A lysine on a strand of bacterial ribosomal protein uL24 offers a binder two kinds of contact, a charged tip and a long hydrocarbon stem. The surrounding site on this target mixes further lysines with nonpolar strand residues and exposed backbone. The binders compared here are a ranked series of nanobody (VHH) variants.

Target sequence: MKLKKGDTVIVIAGKDKGKTGEITQVSPKSNKVKVAGVNTAKRHTAARGQTANTGGIIDKDMPVDASNVMLVHKGKPTRVGYKIKADGTKVRVAKSTGDEI

Starting nanobody: QVQLQESGGGLVQAGGSLRLSCAASGRTSGIAFTGWYRQAPGKEREFVATISINGVTQYADSVKGRFTISRDNAKNTVYLQMNSLKPEDTAVYYCAALELLGRYYYSDELLYEQYWGQGTQVTVSS

Co-folded model of the target and the binder:
Amino acid sequence: MKLKKGDTVIVIAGKDKGKTGEITQVSPKSNKVKVAGVNTAKRHTAARGQTANTGGIIDKDMPVDASNVMLVHKGKPTRVGYKIKADGTKVRVAKSTGDEI
Amino acid sequence: QVQLQESGGGLVQAGGSLRLSCAASGRTSGIAFTGWYRQAPGKEREFVATISINGVTQYADSVKGRFTISRDNAKNTVYLQMNSLKPEDTAVYYCAALELLGRYYYSDELLYEQYWGQGTQVTVSS
């Protein structure tokens, strides 16, 4: 997966289209990411053998398909590519500018 | 169509501060980012800072810690607070807004349009 934890991304499709957030988790096997403040859902927190909490509804960021987000580099959405530097290391680049990410 | 009007530029001594404003008017509902770019004489326009509609910011390394971008959604206005100014910050500062239009059919390429203001001069004397 070309996207990494800490990347700033914009949602390009679905109910959260246009929202920007930082990737908090990547799941390469499922091709999903969690993005801060994106795809939030309310979840009941059930206490096993504990007092039921009437304020136990919380907002959780649920995974979204990685195909529905794009990396934002210097204020512009971009596809991610790779290049090999002169010392042989492979780095990510913003395809829009050629800049190392 | 979006129109952007910058204000707040001027002459300031090194170490001083300025606050730039960018007021947006027209059809602003699709704007995903608003930000600032600058161009010194004889140089290419360079990125300074952006803020997304939901408040996520990015900064150029050269301005991190000195500049702060913020927005007032009720006024459709974005601000750039510039502190600890240096002569190297001398440039015309342009407001830019990015409108997210959609995706190209069958290509997954993002379709967006970028709008520019007229620019405001910032001059930092040594």

All structures and changes in binding are computed predictions, and none has been checked by measurement. Residues are numbered sequentially along each chain, not by an antibody scheme; the lysine above is target K76. Each trial makes substitutions in the incumbent, the best nanobody so far, and is judged against it.

## Trial 1: L98Q/G102Q

Both substitutions lie in CDR3, where L98 rests against target K76 and G102 grazes target K17. Given L98Q/G102Q, the variant is expected to roughly equal the incumbent in binding, and it is not kept. Both glutamines make only marginal contact. Binder Q114 loses its hydrogen bond to K76, while binder Y37 meets that lysine and binder F33 and Y112 meet target P77, so gains may offset losses.

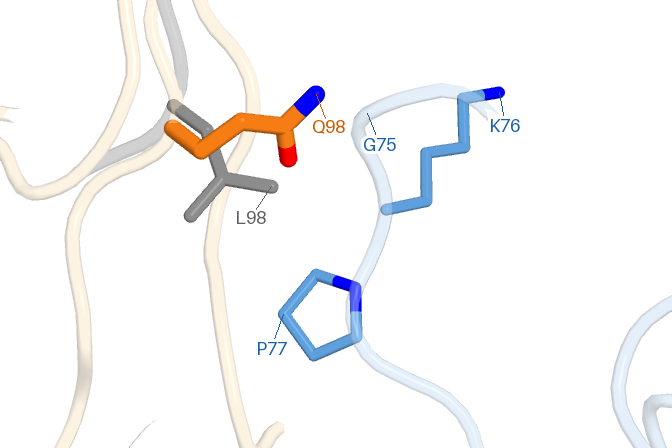
L98Q near target G75, K76 and P77, with the old side chain gray, the new one orange and target residues blue. Here and below, any dashes link polar atoms that lie close in one sampled model; some don't hold up in repeat predictions, and the text doesn't count them.

## Trial 2: N54S/L100W

N54 in CDR2 lies against target T20 and hydrogen-bonds to its backbone, and L100 in CDR3 contacts target K17. N54S/L100W yields a binder predicted to grip the target far less firmly than the incumbent, and it is discarded. The complex cannot be modelled reliably, so the new contacts are unknown. Serine may be too short to reach T20, or tryptophan too bulky to fit, but the two effects cannot be separated.

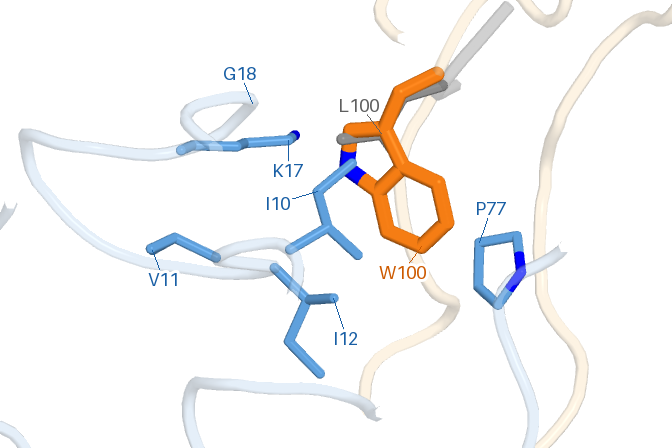
L100W with target I10, V11, I12, K17, G18 and P77.

## Trial 3: A32S

A32 in CDR1 lightly brushes target I10 and G18. With A32S, computed binding comes out about equal to the incumbent's, and alanine stays. Serine brushes the same two residues, and its added hydroxyl apparently finds no partner on the target.

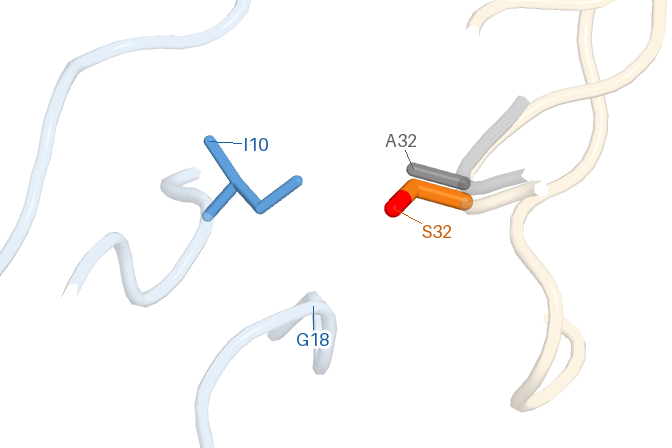
A32S beside target I10 and G18.

## Trial 4: Q58N

Q58 in CDR2 leans on target V72 and hydrogen-bonds to the backbone of V72, K74 and G75. The Q58N mutant is predicted to be essentially affinity-neutral and is not carried forward. Asparagine, one methylene shorter, holds no stable target contact. Elsewhere, binder F47 replaces T50 against target G75, binder I53 reaches target G18, and binder N54 loses its packing against target T20. Either this rearrangement compensates, or the glutamine's hydrogen bonds are worth little more than bonds to water.

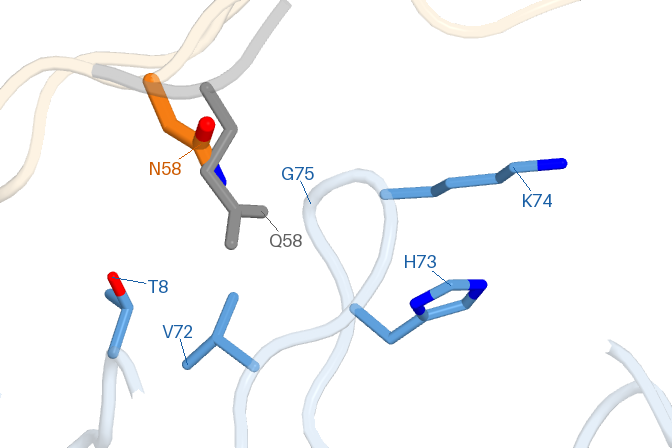
Q58N with target T8 and V72 through G75.

## Trial 5: Q114E

Q114 in CDR3 hydrogen-bonds to target K76. Carrying Q114E, the binder is expected to attach with about equal firmness, so the incumbent stands. Glutamate forms a salt bridge with K76 and binder F33 gains contact with target P77, but framework Y37 loses its hydrogen bond to the backbone of target K74. The ion pair may only just repay the cost of removing water from its charges.

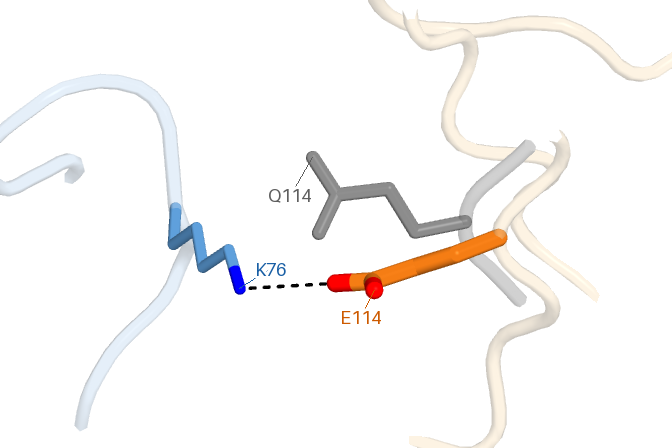
Q114E beside target K76.

## Trial 6: G55D/Q114M

G55 in CDR2 has no lasting target contact, whereas Q114 has its hydrogen bond to target K76. Given G55D/Q114M, the variant is expected to surpass the incumbent in binding, and both substitutions are carried forward.

D55 also stays clear of the target, and M114 only skims K76. Binder F47, I53 and L100 gain packing against target G75, G18 and I10, respectively. Binder T50 and N54 lose packing, and Q58 loses its hydrogen bond to target V72. Better seating of nonpolar side chains could explain the gain, but neither substitution can be credited alone.

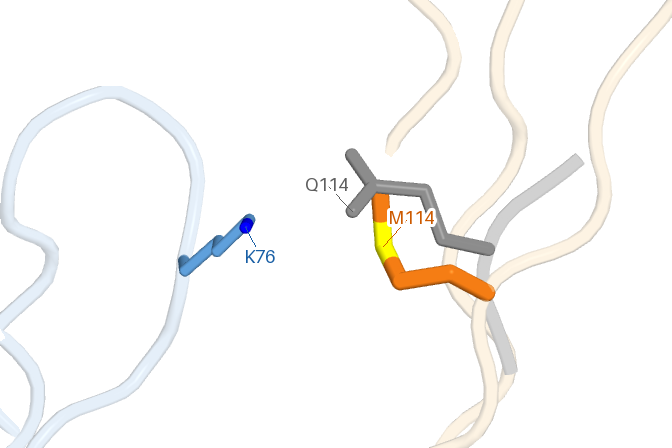
Q114M beside target K76.

## Trial 7: M114Y

M114 makes only glancing contact with target K76. M114Y yields a binder modelled to grip the target less firmly than the incumbent, so methionine remains. Tyrosine hydrogen-bonds to the backbone of target G75, and binder Y37 moves its own bond from target K74 to G75. Binder F33 leaves target T20 and gains G75, while binder A32 meets target G18. The rigid ring may shift the interface at a cost that its hydrogen bond does not cover.

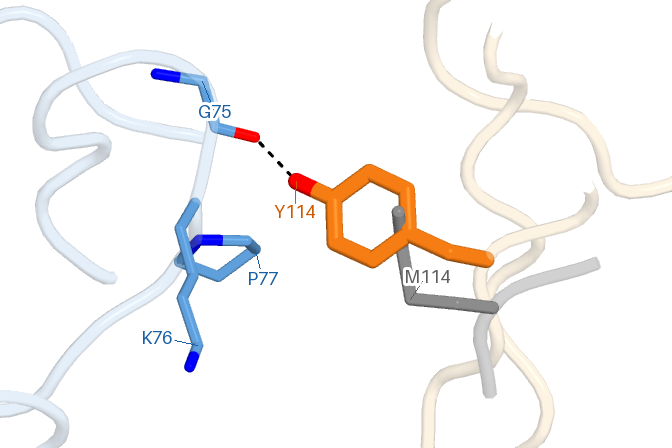
M114Y with target G75, K76 and P77.

## Trial 8: Y104V

Y104 in CDR3 makes no persistent contact with the target. With Y104V, predicted binding comes out level with that of the incumbent, which is retained. Valine is similarly unengaged. Binder Y112 gains contact with target K76 as binder L100 loses target I10, perhaps an even exchange.

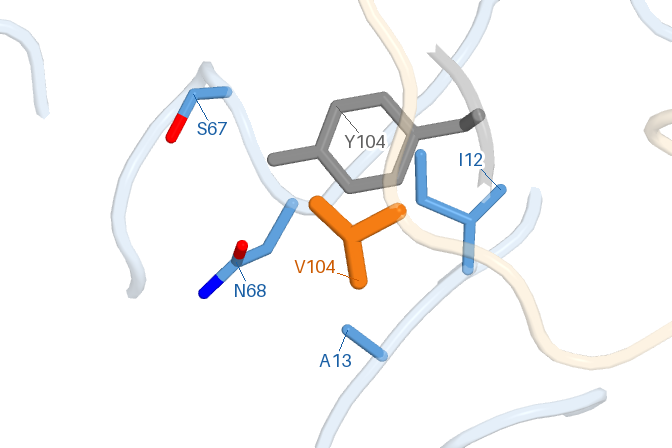
Y104V with target I12, A13, S67 and N68.

## Trial 9: Y104I

The same unengaged tyrosine becomes isoleucine. The prediction classes Y104I as approximately affinity-neutral, and it is not adopted. Isoleucine forms no stable contact and the rest of the interface is unchanged, suggesting that the aromatic ring is dispensable.

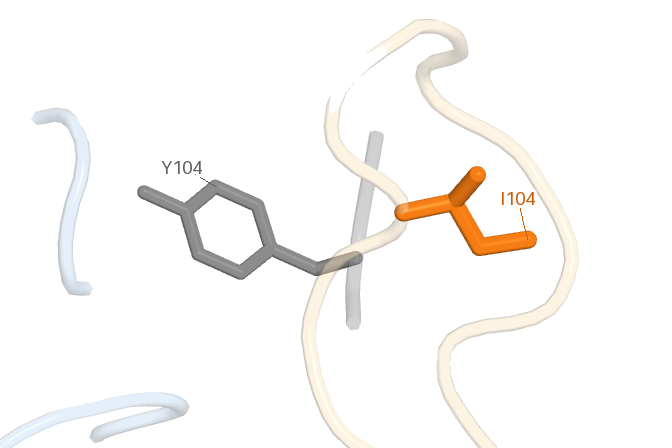
Y104I with the old binder laid onto the new pose and no target residue close enough to draw.

## Trial 10: Y104S

Y104, still without a target partner, now becomes small and polar. Carrying Y104S, the binder is predicted to attach about as firmly as the incumbent, and tyrosine stays. Serine finds no partner either. Aromatic, branched and polar side chains all fare alike here, probably because the position lies outside the interface.

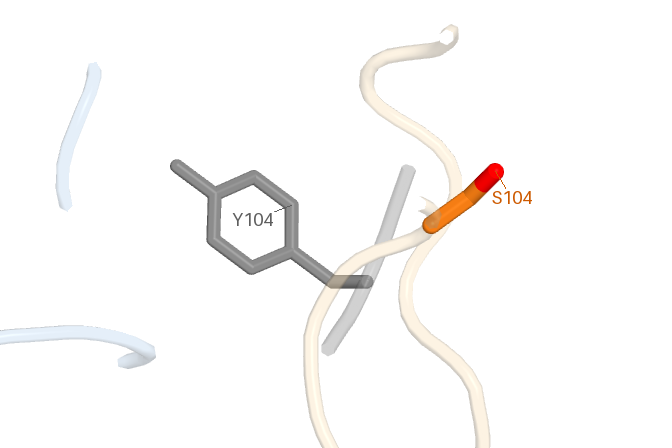
Y104S with the old binder superimposed on the new pose and no target residue within drawing range.

## Trial 11: L101Q

L101 in CDR3 has no sustained contact with the target. Given L101Q, the variant is expected to bind more strongly than the incumbent and takes its place. Glutamine does not engage the target either, but binder Q58 now packs against target V72 and binder Y112 against target K76. The benefit therefore appears indirect. A polar side chain may suit a solvent-facing position and let the loop settle differently.

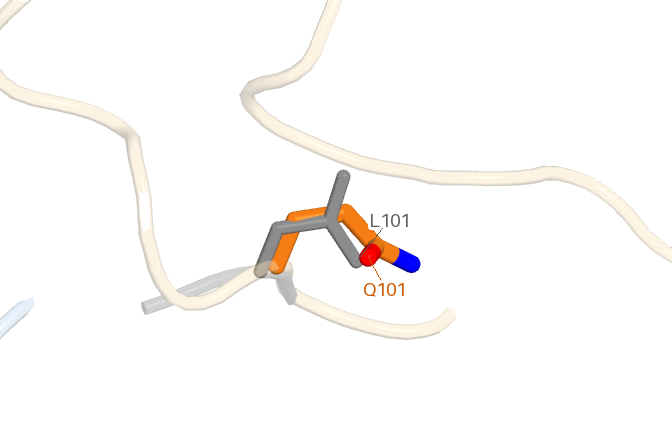
L101Q, with no target residue near enough to show.

## Trial 12: M114D

M114, at the fringe of target K76, is exchanged for a short acidic residue. M114D yields a binder predicted to grip far less firmly than the incumbent, and it is dropped. Aspartate does form a salt bridge with K76, and binder T50, S52 and N54 gain packing. However, binder L98 loses contact with K76, and binder Q58 with target V72.

Glutamate makes the same bridge without benefit in trial 5, on a different background. The shorter aspartate may have to strain the local geometry and shed more water to pair with the lysine, although the contacts alone do not explain so large a drop.

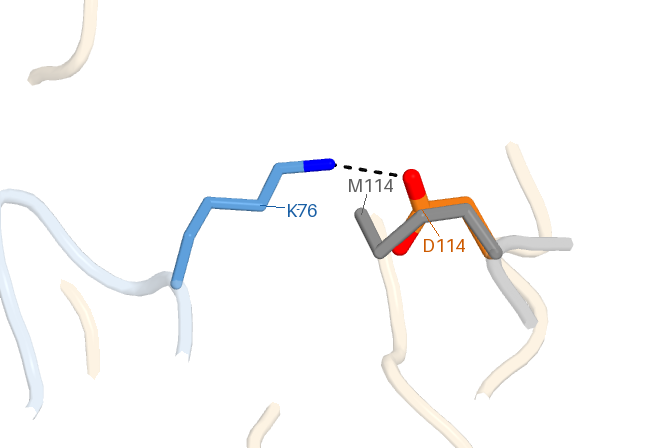
M114D beside target K76.

## Trial 13: V56N

V56 in CDR2 sits against target T20. With V56N, modelled binding comes out about the same as the incumbent's, and valine is kept. Asparagine preserves the packing and adds a hydrogen bond to T20. Among other shifts, binder F33 trades target T20 and V72 for G75. Threonine presents both a methyl and a hydroxyl group, which may be why it accepts either neighbour.

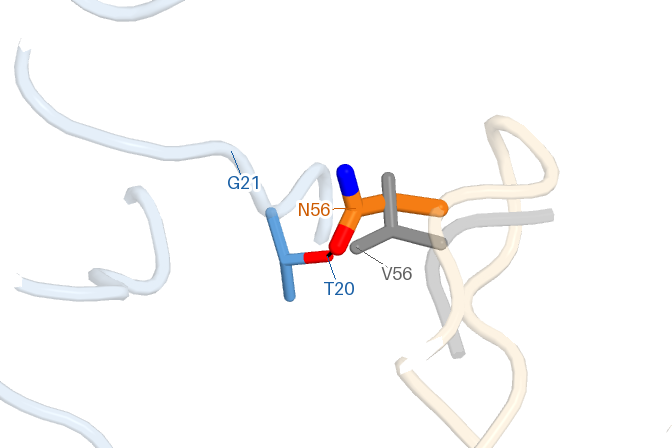
V56N beside target T20 and G21.

## Trial 14: Y112W

Y112 in CDR3 covers target K76 and P77. The Y112W mutant is computed to be roughly affinity-neutral and is not retained. Tryptophan keeps both contacts and adds a hydrogen bond to the P77 backbone. Contacts also appear at target G18 and G75, but packing is lost at target T20 and V72 and between binder L98 and K76. The larger ring seems to redistribute contact without a net benefit.

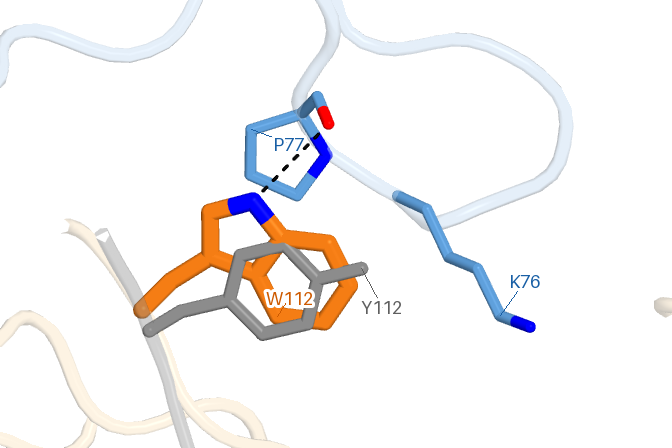
Y112W with target K76 and P77.

## Trial 15: F33L

F33 in CDR1 spans target I10, T20 and V72. Carrying F33L, the binder is expected to attach more firmly, and it becomes the incumbent. Leucine keeps only the I10 contact, but binder S52 now packs against T20 and hydrogen-bonds to it, and binder A32 meets target G18. Binder Q58 and L98 lose their packing against target V72 and K76, respectively. The smaller nonpolar side chain plausibly lets CDR1 and CDR2 lie closer to the target strand bearing G18 and T20.

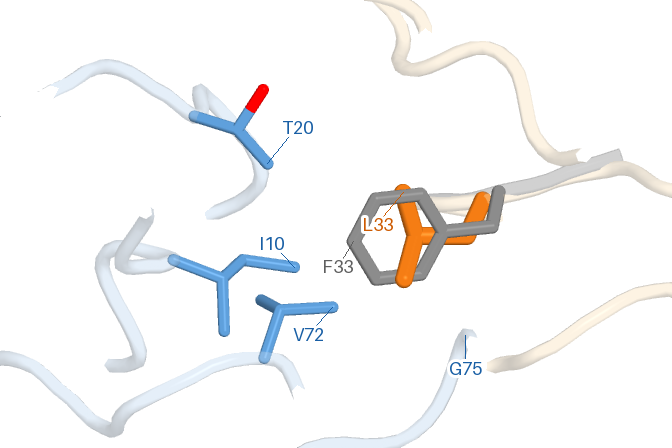
F33L with target I10, T20, V72 and G75.

## Trial 16: L110G

L110 in CDR3 contacts target I12, M70 and P77 in the starting design but has no steady partner in the incumbent. Given L110G, the variant is expected to bind about as well as the incumbent, which stays in place. Glycine also lacks a partner, while neighbouring binder L111 gains contact with target I12. The leucine side chain appears to contribute little in this background.

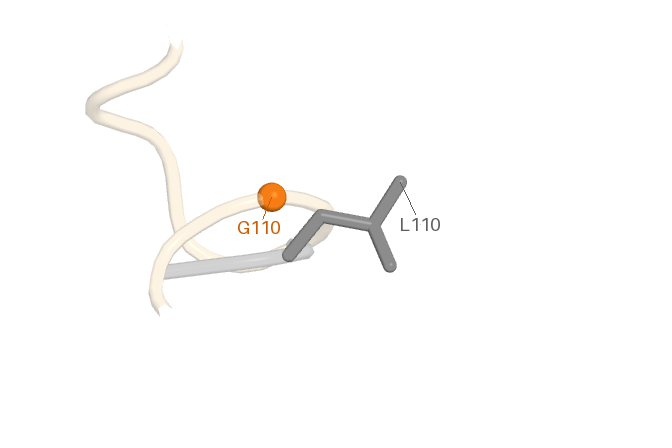
L110G, with no target residue close enough to appear.

## Trial 17: L100V

L100 in CDR3 nestles among target I10, I12 and K17. L100V yields a binder predicted to hold the target less firmly than the incumbent, so leucine is retained. Valine touches only K17, and a new hydrogen bond from binder R103 to the backbone of target S67 does not make up the difference. Valine is probably too short to cover the two isoleucines.

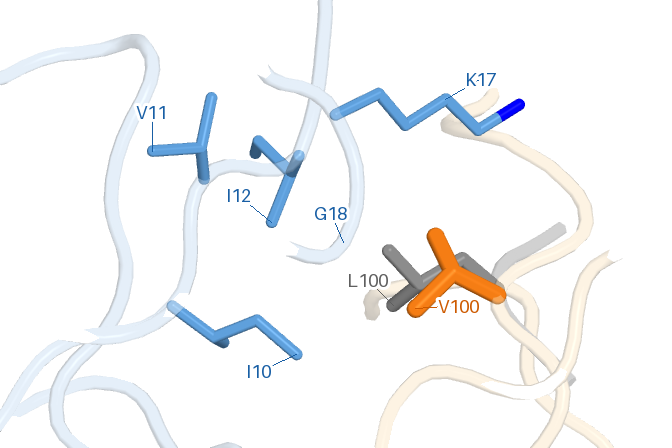
L100V with target I10, V11, I12, K17 and G18.

## The best design and the preferences of the site

The best design overall is the variant from trial 15, which carries F33L/G55D/L101Q/Q114M. It is predicted to bind far better than the starting nanobody, and its interface is modelled with confidence.

Final sequence: QVQLQESGGGLVQAGGSLRLSCAASGRTSGIALTGWYRQAPGKEREFVATISINDVTQYADSVKGRFTISRDNAKNTVYLQMNSLKPEDTAVYYCAALELQGRYYYSDELLYEMYWGQGTQVTVSS

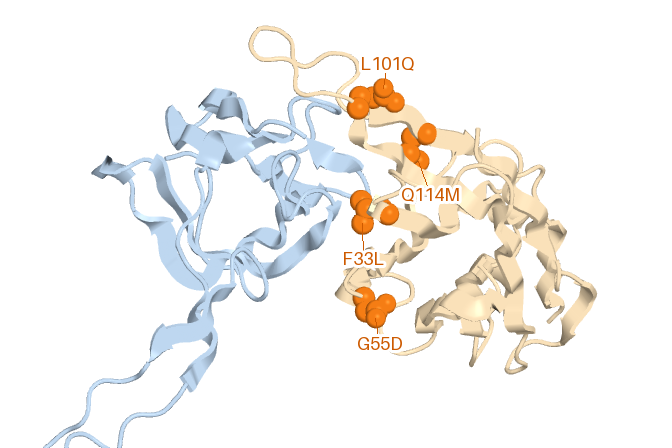
The whole final complex, with the target pale blue, the binder pale orange and the side chains that differ from the start as orange spheres.

The predictions favor a binder that covers the target's nonpolar residues with medium-sized aliphatic side chains. Binder L33 rests on target I10, and binder L100 bridges target I10, I12 and K17. Leucine is preferred to phenylalanine at 33 and to valine at 100, and tryptophan at 100 is suspect, although it is tried only alongside N54S. Binder L98 and Y112 cover target P77, with either tyrosine or tryptophan accepted at 112, and binder L111 covers target M70.

Along target G18 to T20, the modelled interface relies on packing from binder A32, I53 and V56 and on small polar side chains, S52 and N54, that hydrogen-bond to T20. Framework aromatics Y37 and F47 hold target K74 to K76, and binder D108 pairs with target R79, though no trial varies these three binder positions. Position 104 accepts varied chemistry, and position 101 is predicted to do better with glutamine than with leucine.

At binder position 114, the predictions favor a long, flexible side chain such as methionine and argue against tyrosine and especially aspartate. They also give no reason to sacrifice packing for an extra polar contact, since neither a salt bridge to target K76 nor a new hydrogen bond from binder position 56, 112 or 114 improves computed binding.